# Substitutions in a minibinder against a DUF2147 protein

The target is a DUF2147 domain-containing protein from Alphaproteobacteria.

Target sequence: MVAVTALALGLAAGAGAARASEDATGTWRMSNGKVTVRVAHCGQGLCGRVVALKKPHDGKGRPRLDKENPNPALRSRPVIGLTILSNMKASGKGTWSGTIYNPDDGNTYSSSMQLLGPSTMKVNGCVAGVLCKSLKFIRVD

Starting binder, the first parent: SALERILRLVEELRALAKVSESEQEVIDFAKSVMEVLDENEDDPGFTSWGILLEIGRIYKKARRRIRKLKQ

Structure prediction before any mutation:
């Protein structure tokens, strides 16, 4: 019986899927240096958490806070540590779709991530489905 | 300045959006404004994302109006 051979092929397919997901995980710095994000698994997708900022403190030496958040109870949170890419689910080869939160304006946008190469990723923030502002990220790990 | 140019383009988009009967015409112009915004992004702070939100609002209002014309 050749059923054992089919199981081995299934295991290889599973390994390929895990490798593709890990290609987007890691530490990514925006090309202008403003923010560095750690992309990791969360639930059934990927999330990105702020791990560094180009300007981590305000003009009075205090940590930058999530002060524009529409929920007043959340405004005292530091920006470093926030999850800003959420529910990034695979949407194609080297692409994910979910949301991006911009702490500078307190708004959440639809978002996509697209690998352009092993160390380069494009992240979009979009309104109306198709009107997008692009952010370029470079892998730093 | 680049900001003044972009704000003038947004006003042109708003004028087009009030009279156009073509969703494609409005979205094409909106995308062209977005390209200018992306090319001249020296400071990606509140101003540029606020402009993105305004462009989206203009387009969605125009889309709703145009779709009612075709019902």
């Amino acid at each position: 019986m050749v059923a054992v051979t089919a199981l081995a092929l299934g295991l290889a397919a599973g390994a390929g899927a895990a490798r593709a997901s890990e290609d987007a995980t890691g530490t990514w710095r925006m090309s202008n240096g403003k923010v560095t994000v750690r992309v990791a698994h969360c639930g059934q997708g990927l999330c990105g958490r702020v791990v560094a900022l180009k300007k981590p403190h305000d003009g009075k030496g205090r940590p930058r806070l999530d002060k524009e958040n529409p929920n007043p109870a959340l405004r005292s949170r530091p920006v470093i540590g926030l999850t800003i890419l959420s529910n990034m689910k695979a949407s194609g080869k080297g692409t994910w779709s979910g949301t991006i939160y911009n702490p500078d304006d307190g708004n959440t946008y639809s978002s996509s991530m697209q690998l352009l190469g092993p160390s380069t990723m494009k992240v979009n923030g979009c309104v109306a489905g198709v009107l997008c502002k692009s952010l370029k990220f470079i892998r730093v790990d | 300045s680049a900001l003044e140019r972009i704000l003038r383009l947004v006003e042109e988009l708003r004028a087009l959006a009030k009279v156009s009967e073509s969703e494609q015409e409005v979205i094409d112009f909106a995308k062209s404004v977005m390209e200018v915004l992306d090319e001249n992004e020296d400071d990606p702070g509140f101003t540029s994302w606020g402009i993105l939100l305004e462009i989206g609002r203009i387009y969605k209002k125009a889309r709703r109006r145009i779709r009612k014309l075709k019902q």

All structures and binding outcomes described here are computed predictions, not measurements.

## The connecting loop and the start of helix 3

The binder's loop residue E41 forms a salt bridge with target K133. Following E41→Y, how does the variant compare with the parent? It is predicted to bind comparably, so the parent stays. The tyrosine only grazes K133, which suggests that this salt bridge contributes little.

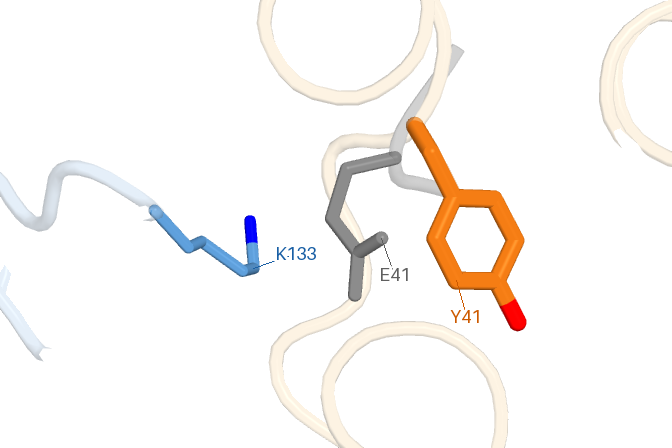
E41→Y beside target K133, with the old side chain in gray, the new one in orange and the target in blue. Only one of the repeated predictions is pictured each time, with dashes for its possible hydrogen bonds; the text follows the consensus of the predictions, so the two can differ.

In the binder's helix 3, W49 rests against target N102, Y109, G125 and L135. Is there any binding penalty from W49→T? None is predicted, and no bonus either, so W49 remains. Threonine hydrogen-bonds to target N102 and touches D105, while binder I27 loses contact with target L131 and binder L52 with target Y109. The new polar contact may offset the lost packing.

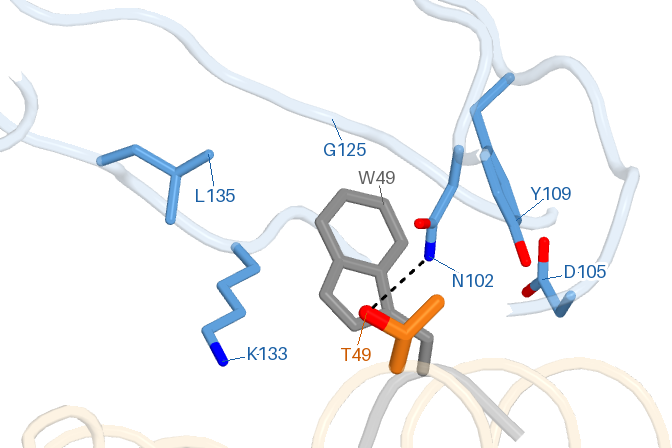
W49→T among target N102, D105, Y109, G125, K133 and L135.

Binder F46 lies against target D104. Does F46→K give the target a stronger partner than the parent? Yes, a stronger one is predicted, and this variant becomes the parent. Lysine also lies against D104, and a positive, flexible side chain probably suits this acidic loop better than a hydrophobic ring does.

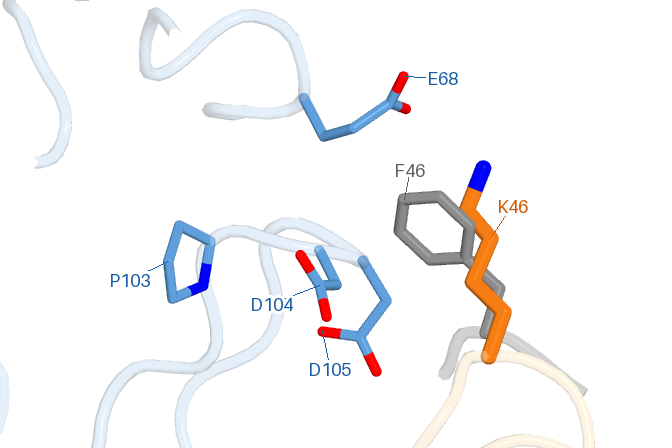
F46→K with target E68, P103, D104 and D105.

## The target's strands and their edges

Binder L53 contacts target Y109, and binder G56 just brushes target V127 and L131. Would L53→D and G56→Y together be worth keeping? No, predicted binding declines steeply, and both are dropped. The variant cannot be placed reliably on the target, so its contacts are unknown. Tyrosine may be too large for the space at glycine, or the added charge may be unwelcome, but the pair does not separate these effects.

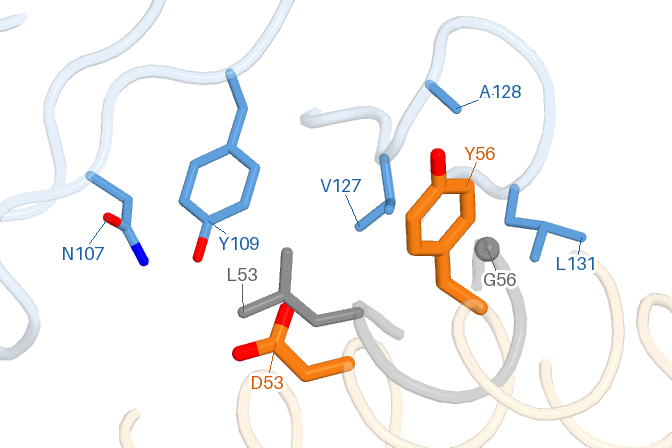
L53→D and G56→Y with target N107, Y109, V127, A128 and L131.

M34, in the binder's helix 2, leans on target K133, while binder L53 still meets target Y109. How does a variant with M34→I and L53→N compare with the parent? It is predicted to bind far better, and both substitutions are carried forward.

Isoleucine settles against target L131, which binder I27 and L52 no longer contact. Asparagine stays against target Y109 and adds a hydrogen bond to it. Both matches make chemical sense, a branched hydrocarbon with a leucine and an amide with a tyrosine, but neither can take the credit alone.

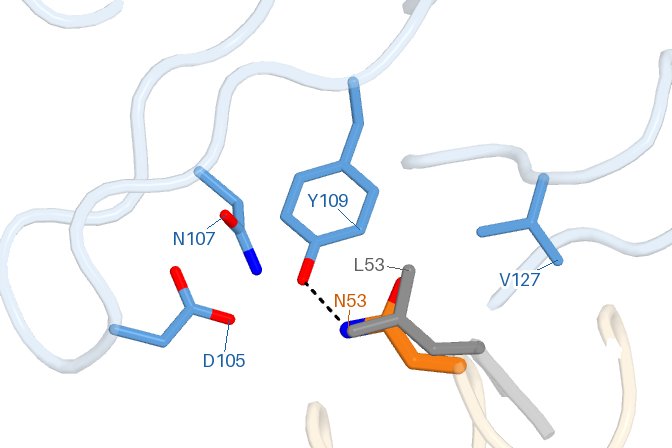
L53→N with target D105, N107, Y109 and V127.

Binder I34 now sits against target L131, and binder E41 skims target S31 and N32. Is there any penalty from I34→Q with E41→Y? Yes, a large one is predicted, and the parent stays.

Glutamine trades the L131 contact for a hydrogen bond to the backbone of target C132, and tyrosine hardly reaches target K133. Among other shifts, binder K46 gains a salt bridge with target E68, but binder A30, D38 and W49 lose links to target L131, S134 and L135, respectively. Since E41→Y alone is neutral in an earlier parent, losing isoleucine is the likelier cause.

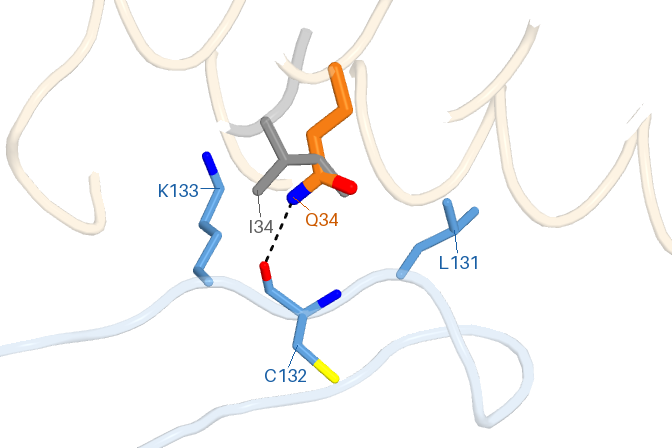
I34→Q with target L131, C132 and K133.

In this parent, binder K46 makes only glancing contact with target E68 and D104. Does K46→N make a stronger partner? No, the prediction is for an equivalent one, and K46 is retained. Asparagine rests against D104. Because a neutral amide serves as well as lysine, the earlier gain may owe more to replacing phenylalanine with a polar residue than to adding charge.

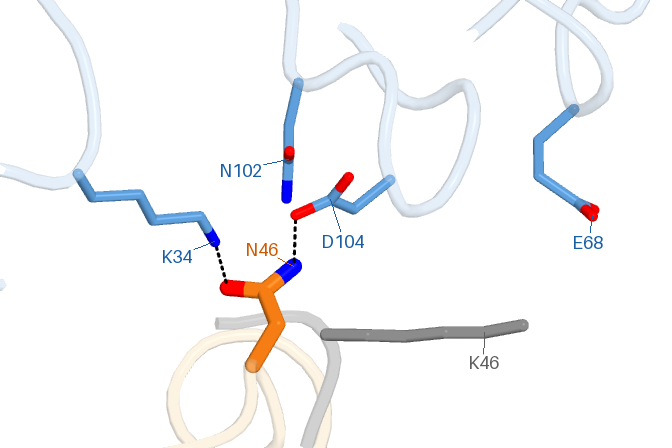
K46→N with target K34, E68, N102 and D104.

Binder N53 touches target Y109 and hydrogen-bonds to it. If N53→D were adopted, would it be worth keeping? No, computed binding declines, so N53 stays. Aspartate keeps both interactions and adds a hydrogen bond to target N107, but it brings a negative charge close to target D105. The two side chains are nearly the same shape, so repulsion probably outweighs the extra bond.

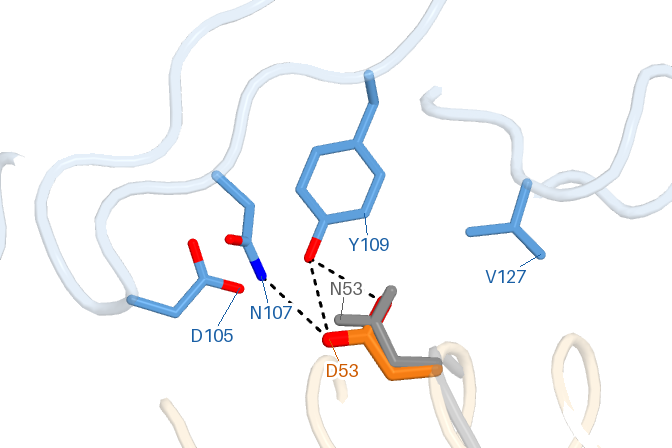
N53→D with target D105, N107, Y109 and V127.

Binder I34 makes a hydrophobic contact with target L131. Following I34→Y, how does the variant compare? It is predicted to bind far worse than the parent and is set aside.

Tyrosine lies along target C132 and K133 and hydrogen-bonds to their backbone. Binder I27 and L52 regain target L131, but binder Y59 loses it, binder W49 leaves target L135, and binder D38 loses its bond to the backbone of target S134. Those last two losses also accompany glutamine at position 34, suggesting that a longer, polar-tipped side chain here unsettles how the binder sits.

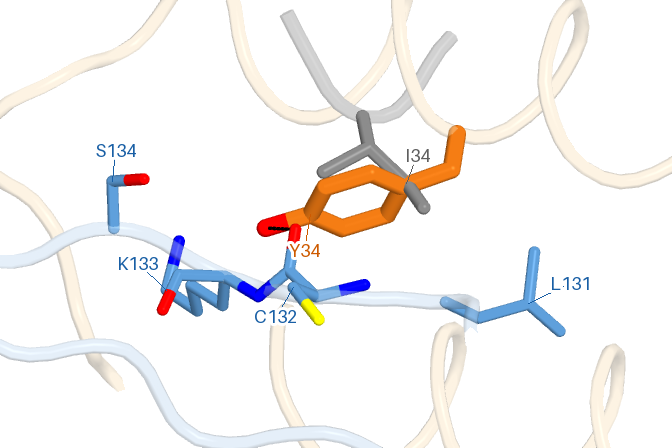
I34→Y with target L131, C132, K133 and S134.

Binder D38 nestles against target K133 and S134, with a salt bridge to the first and a hydrogen bond to the backbone of the second. Binder K60 touches target A128. Is there any binding penalty from D38→N with K60→L? Yes, a large predicted penalty, and neither is kept. No dependable bound arrangement emerges. Asparagine cannot form the salt bridge, which is a plausible cause, though the leucine may also contribute.

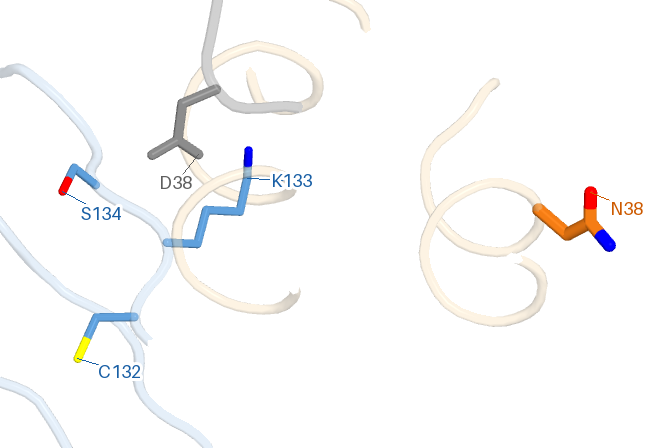
D38→N, with the variant laid onto the parent's pose, beside target C132, K133 and S134.

## The connecting loop and the far end of helix 3

The binder's loop residue D43 has no lasting contact with the target. Does D43→L give the target a stronger partner? Yes, modelled binding improves, and this variant is the new parent.

The backbone of L43 hydrogen-bonds to target K34. Binder L37 also gains contact with target K133 and binder E41 with target N32, while binder K46 forms a salt bridge with target E68. Since leucine's own contact is through its backbone, the benefit is probably indirect, perhaps a loop shape that fits the target more closely.

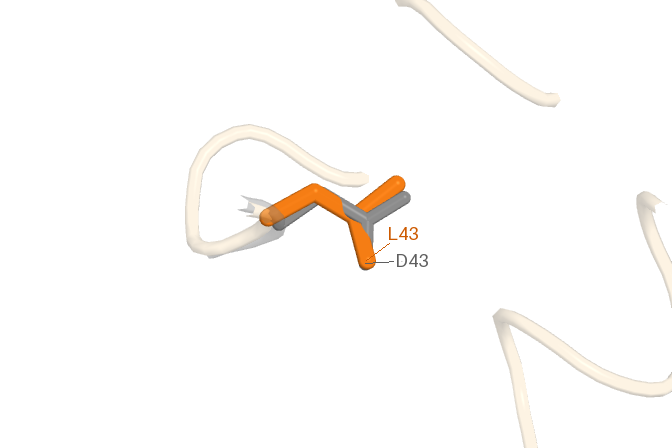
D43→L, with no target residue close enough to be drawn.

Binder Y59 covers target A128 and L131. Would Y59→L be worth keeping? Not especially: predicted binding barely changes, and Y59 stays. Leucine holds only the L131 contact, while binder R63 gains a hydrogen bond to the backbone of target A128, and binder I34 and L37 lose target K133. A smaller hydrophobic side chain seems adequate here.

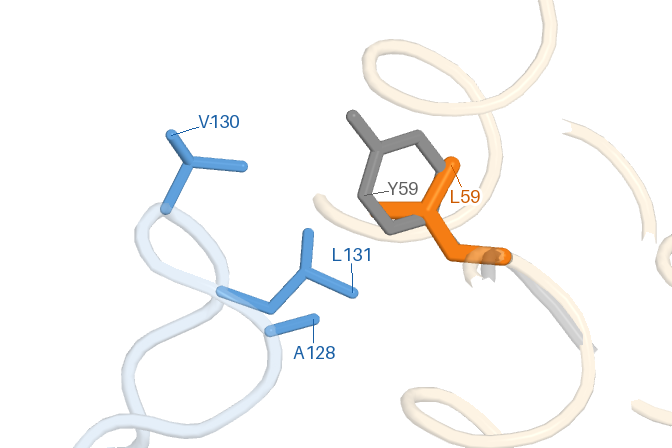
Y59→L with target A128, V130 and L131.

Binder I55 only just reaches target L131. How does I55→A compare with the parent? It is expected to bind comparably and is not adopted. Alanine is similarly marginal against L131, and binder Y59 picks up target V130. The bulk of isoleucine apparently adds little at this position.

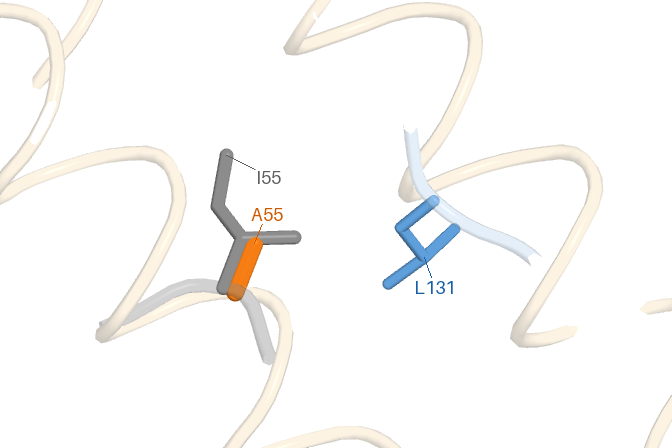
I55→A beside target L131.

P44, in the binder's loop, grazes target K34. Does P44→A carry any penalty? None is computed, nor any bonus, so the parent is unchanged. Alanine makes no persistent target contact, suggesting that neither proline's light touch nor its rigidity is essential.

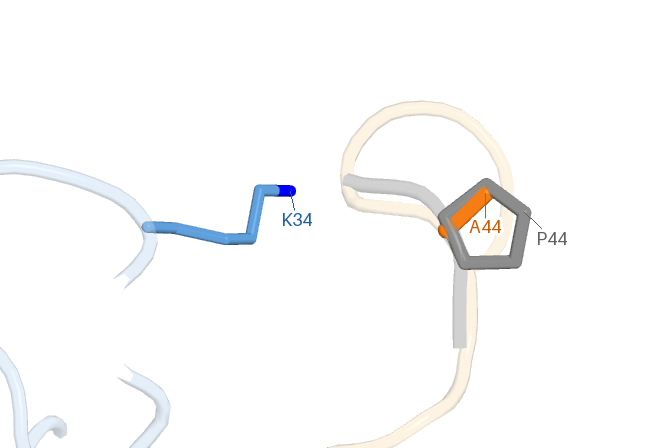
P44→A beside target K34.

Binder R64, late in helix 3, makes no consistent contact with the target. Does R64→K yield a stronger partner? No, an equivalent one is predicted, and R64 remains. Lysine does not engage the target either, and exchanging one positive side chain for another away from the interface presumably changes little.

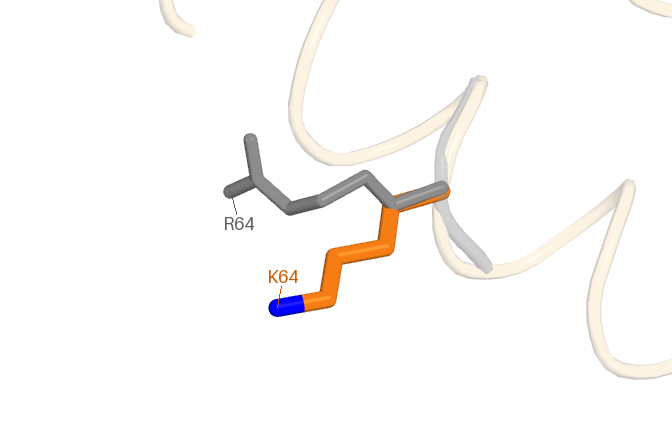
R64→K, with no target residue near enough to show.

## Around target Y109 and K133

Binder W49 now spans target N102, Y109, G125, K133 and L135. Would W49→Q be worth adopting? No, predicted binding declines, so tryptophan stays.

Glutamine hydrogen-bonds to target N102 and Y109 but packs against Y109 alone. Binder K46 loses its salt bridge with target E68, and binder S48 its hydrogen bond to target K133. Lost coverage may matter, yet threonine is tolerated here in the starting binder, so size cannot be the whole explanation. The cost may depend on the replacement or on the parent.

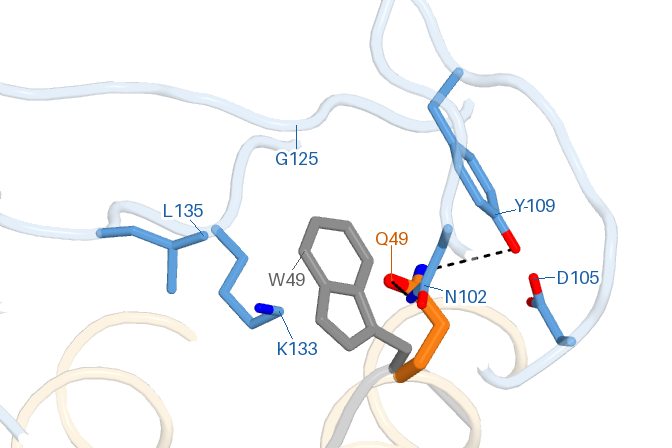
W49→Q among target N102, D105, Y109, G125, K133 and L135.

Binder D38 still pairs with target K133 and bonds to the backbone of target S134, and binder K60 touches target A128. Following D38→H and K60→M, how does the variant compare? It is predicted to bind worse, and the parent stays.

Histidine keeps the backbone bond and still touches K133, but without a salt bridge. Methionine preserves the A128 contact. Binder I34 loses target K133, and binder E41 loses hydrogen bonds to target S31 and N32. The missing negative charge is a reasonable suspect, although position 60 again changes alongside it.

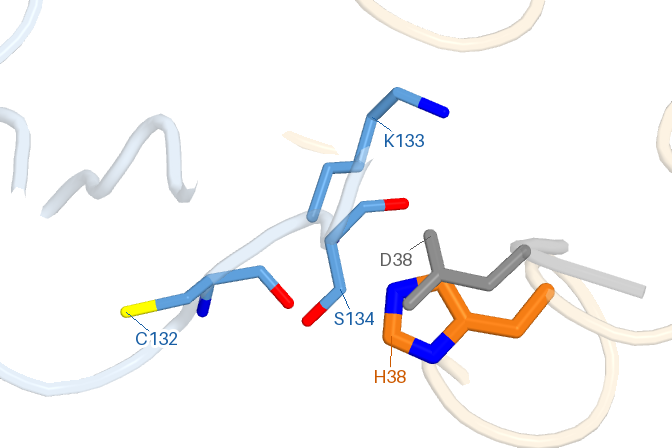
D38→H with target C132, K133 and S134.

Binder N53 hydrogen-bonds to target Y109. Is there any penalty from N53→Q? The prediction shows neither penalty nor bonus, and N53 is retained. Glutamine makes a hydrogen bond to the same tyrosine and rests against it, so a neutral amide seems to matter more than its exact length.

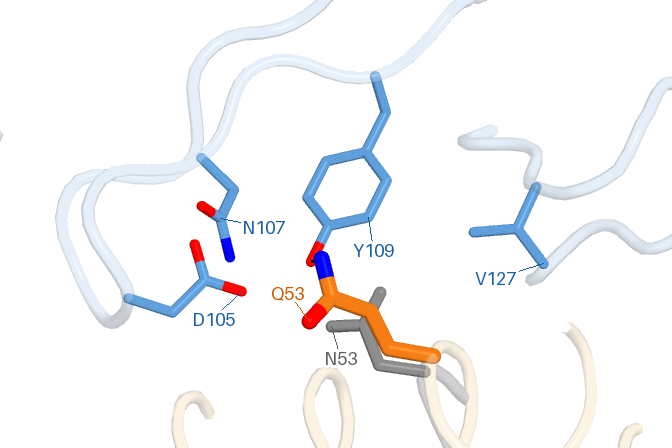
N53→Q with target D105, N107, Y109 and V127.

Binder S48 forms a hydrogen bond with target K133. Does S48→A give the target a stronger partner? No, modelled binding is equivalent, and S48 stays. Alanine loses the bond and scarcely meets K133. The serine hydroxyl appears dispensable, perhaps because binder D38 already offers that lysine a charged partner.

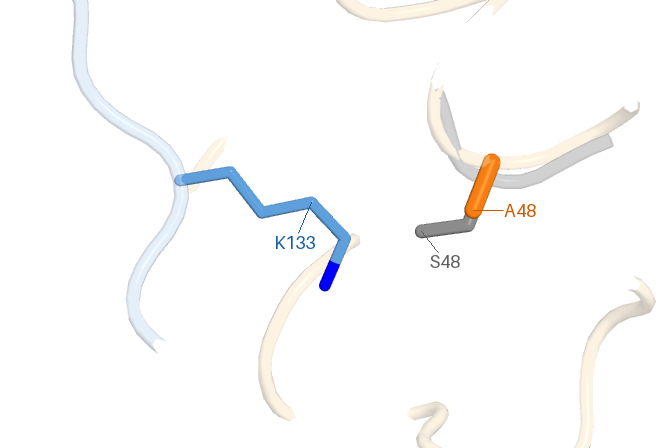
S48→A beside target K133.

## What the target wants from a binder

The best design overall carries M34→I, D43→L, F46→K and L53→N, and it is predicted to bind far better than the starting binder, with a confidently modelled interface.

Its sequence: SALERILRLVEELRALAKVSESEQEVIDFAKSVIEVLDENEDLPGKTSWGILNEIGRIYKKARRRIRKLKQ

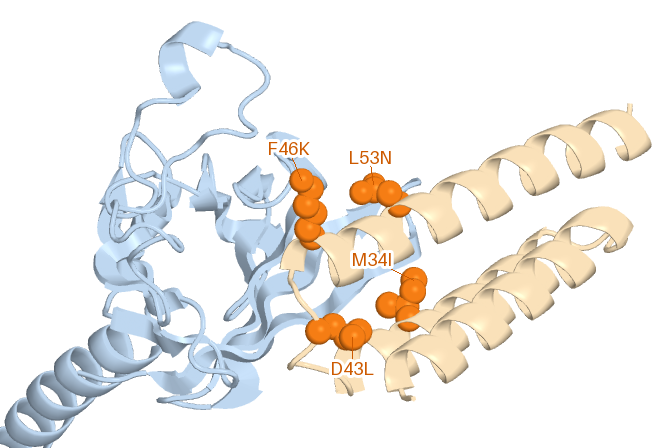
The whole final complex, with the target in pale blue, the binder in pale orange and the side chains that differ from the start as orange spheres.

On the binder's helix 2, the predictions favor a compact hydrophobic residue, isoleucine, at position 34 against target L131. They also favor keeping aspartate at 38 opposite target K133 and S134, though its role is never separated from that of binder K60. In the connecting loop, leucine is preferred to aspartate at 43, probably for indirect reasons.

On helix 3, they favor a polar residue at 46 near target E68 and D104, and a neutral amide at 53 to hydrogen-bond with target Y109. Tryptophan at 49 gives broad coverage and does better than glutamine, although threonine matches it in the starting binder. Either tyrosine or leucine serves at 59 against target L131. Binder positions 41, 44, 48, 55 and 64 tolerate the single substitutions tried.

The predictions argue against a negative charge at binder position 53, near target D105, and against long, polar-tipped side chains at 34. Bulk at 56 is suspect but untested on its own. Several variants gain hydrogen bonds while losing predicted affinity, so each new bond should be weighed against the packing it displaces and the charges it brings together.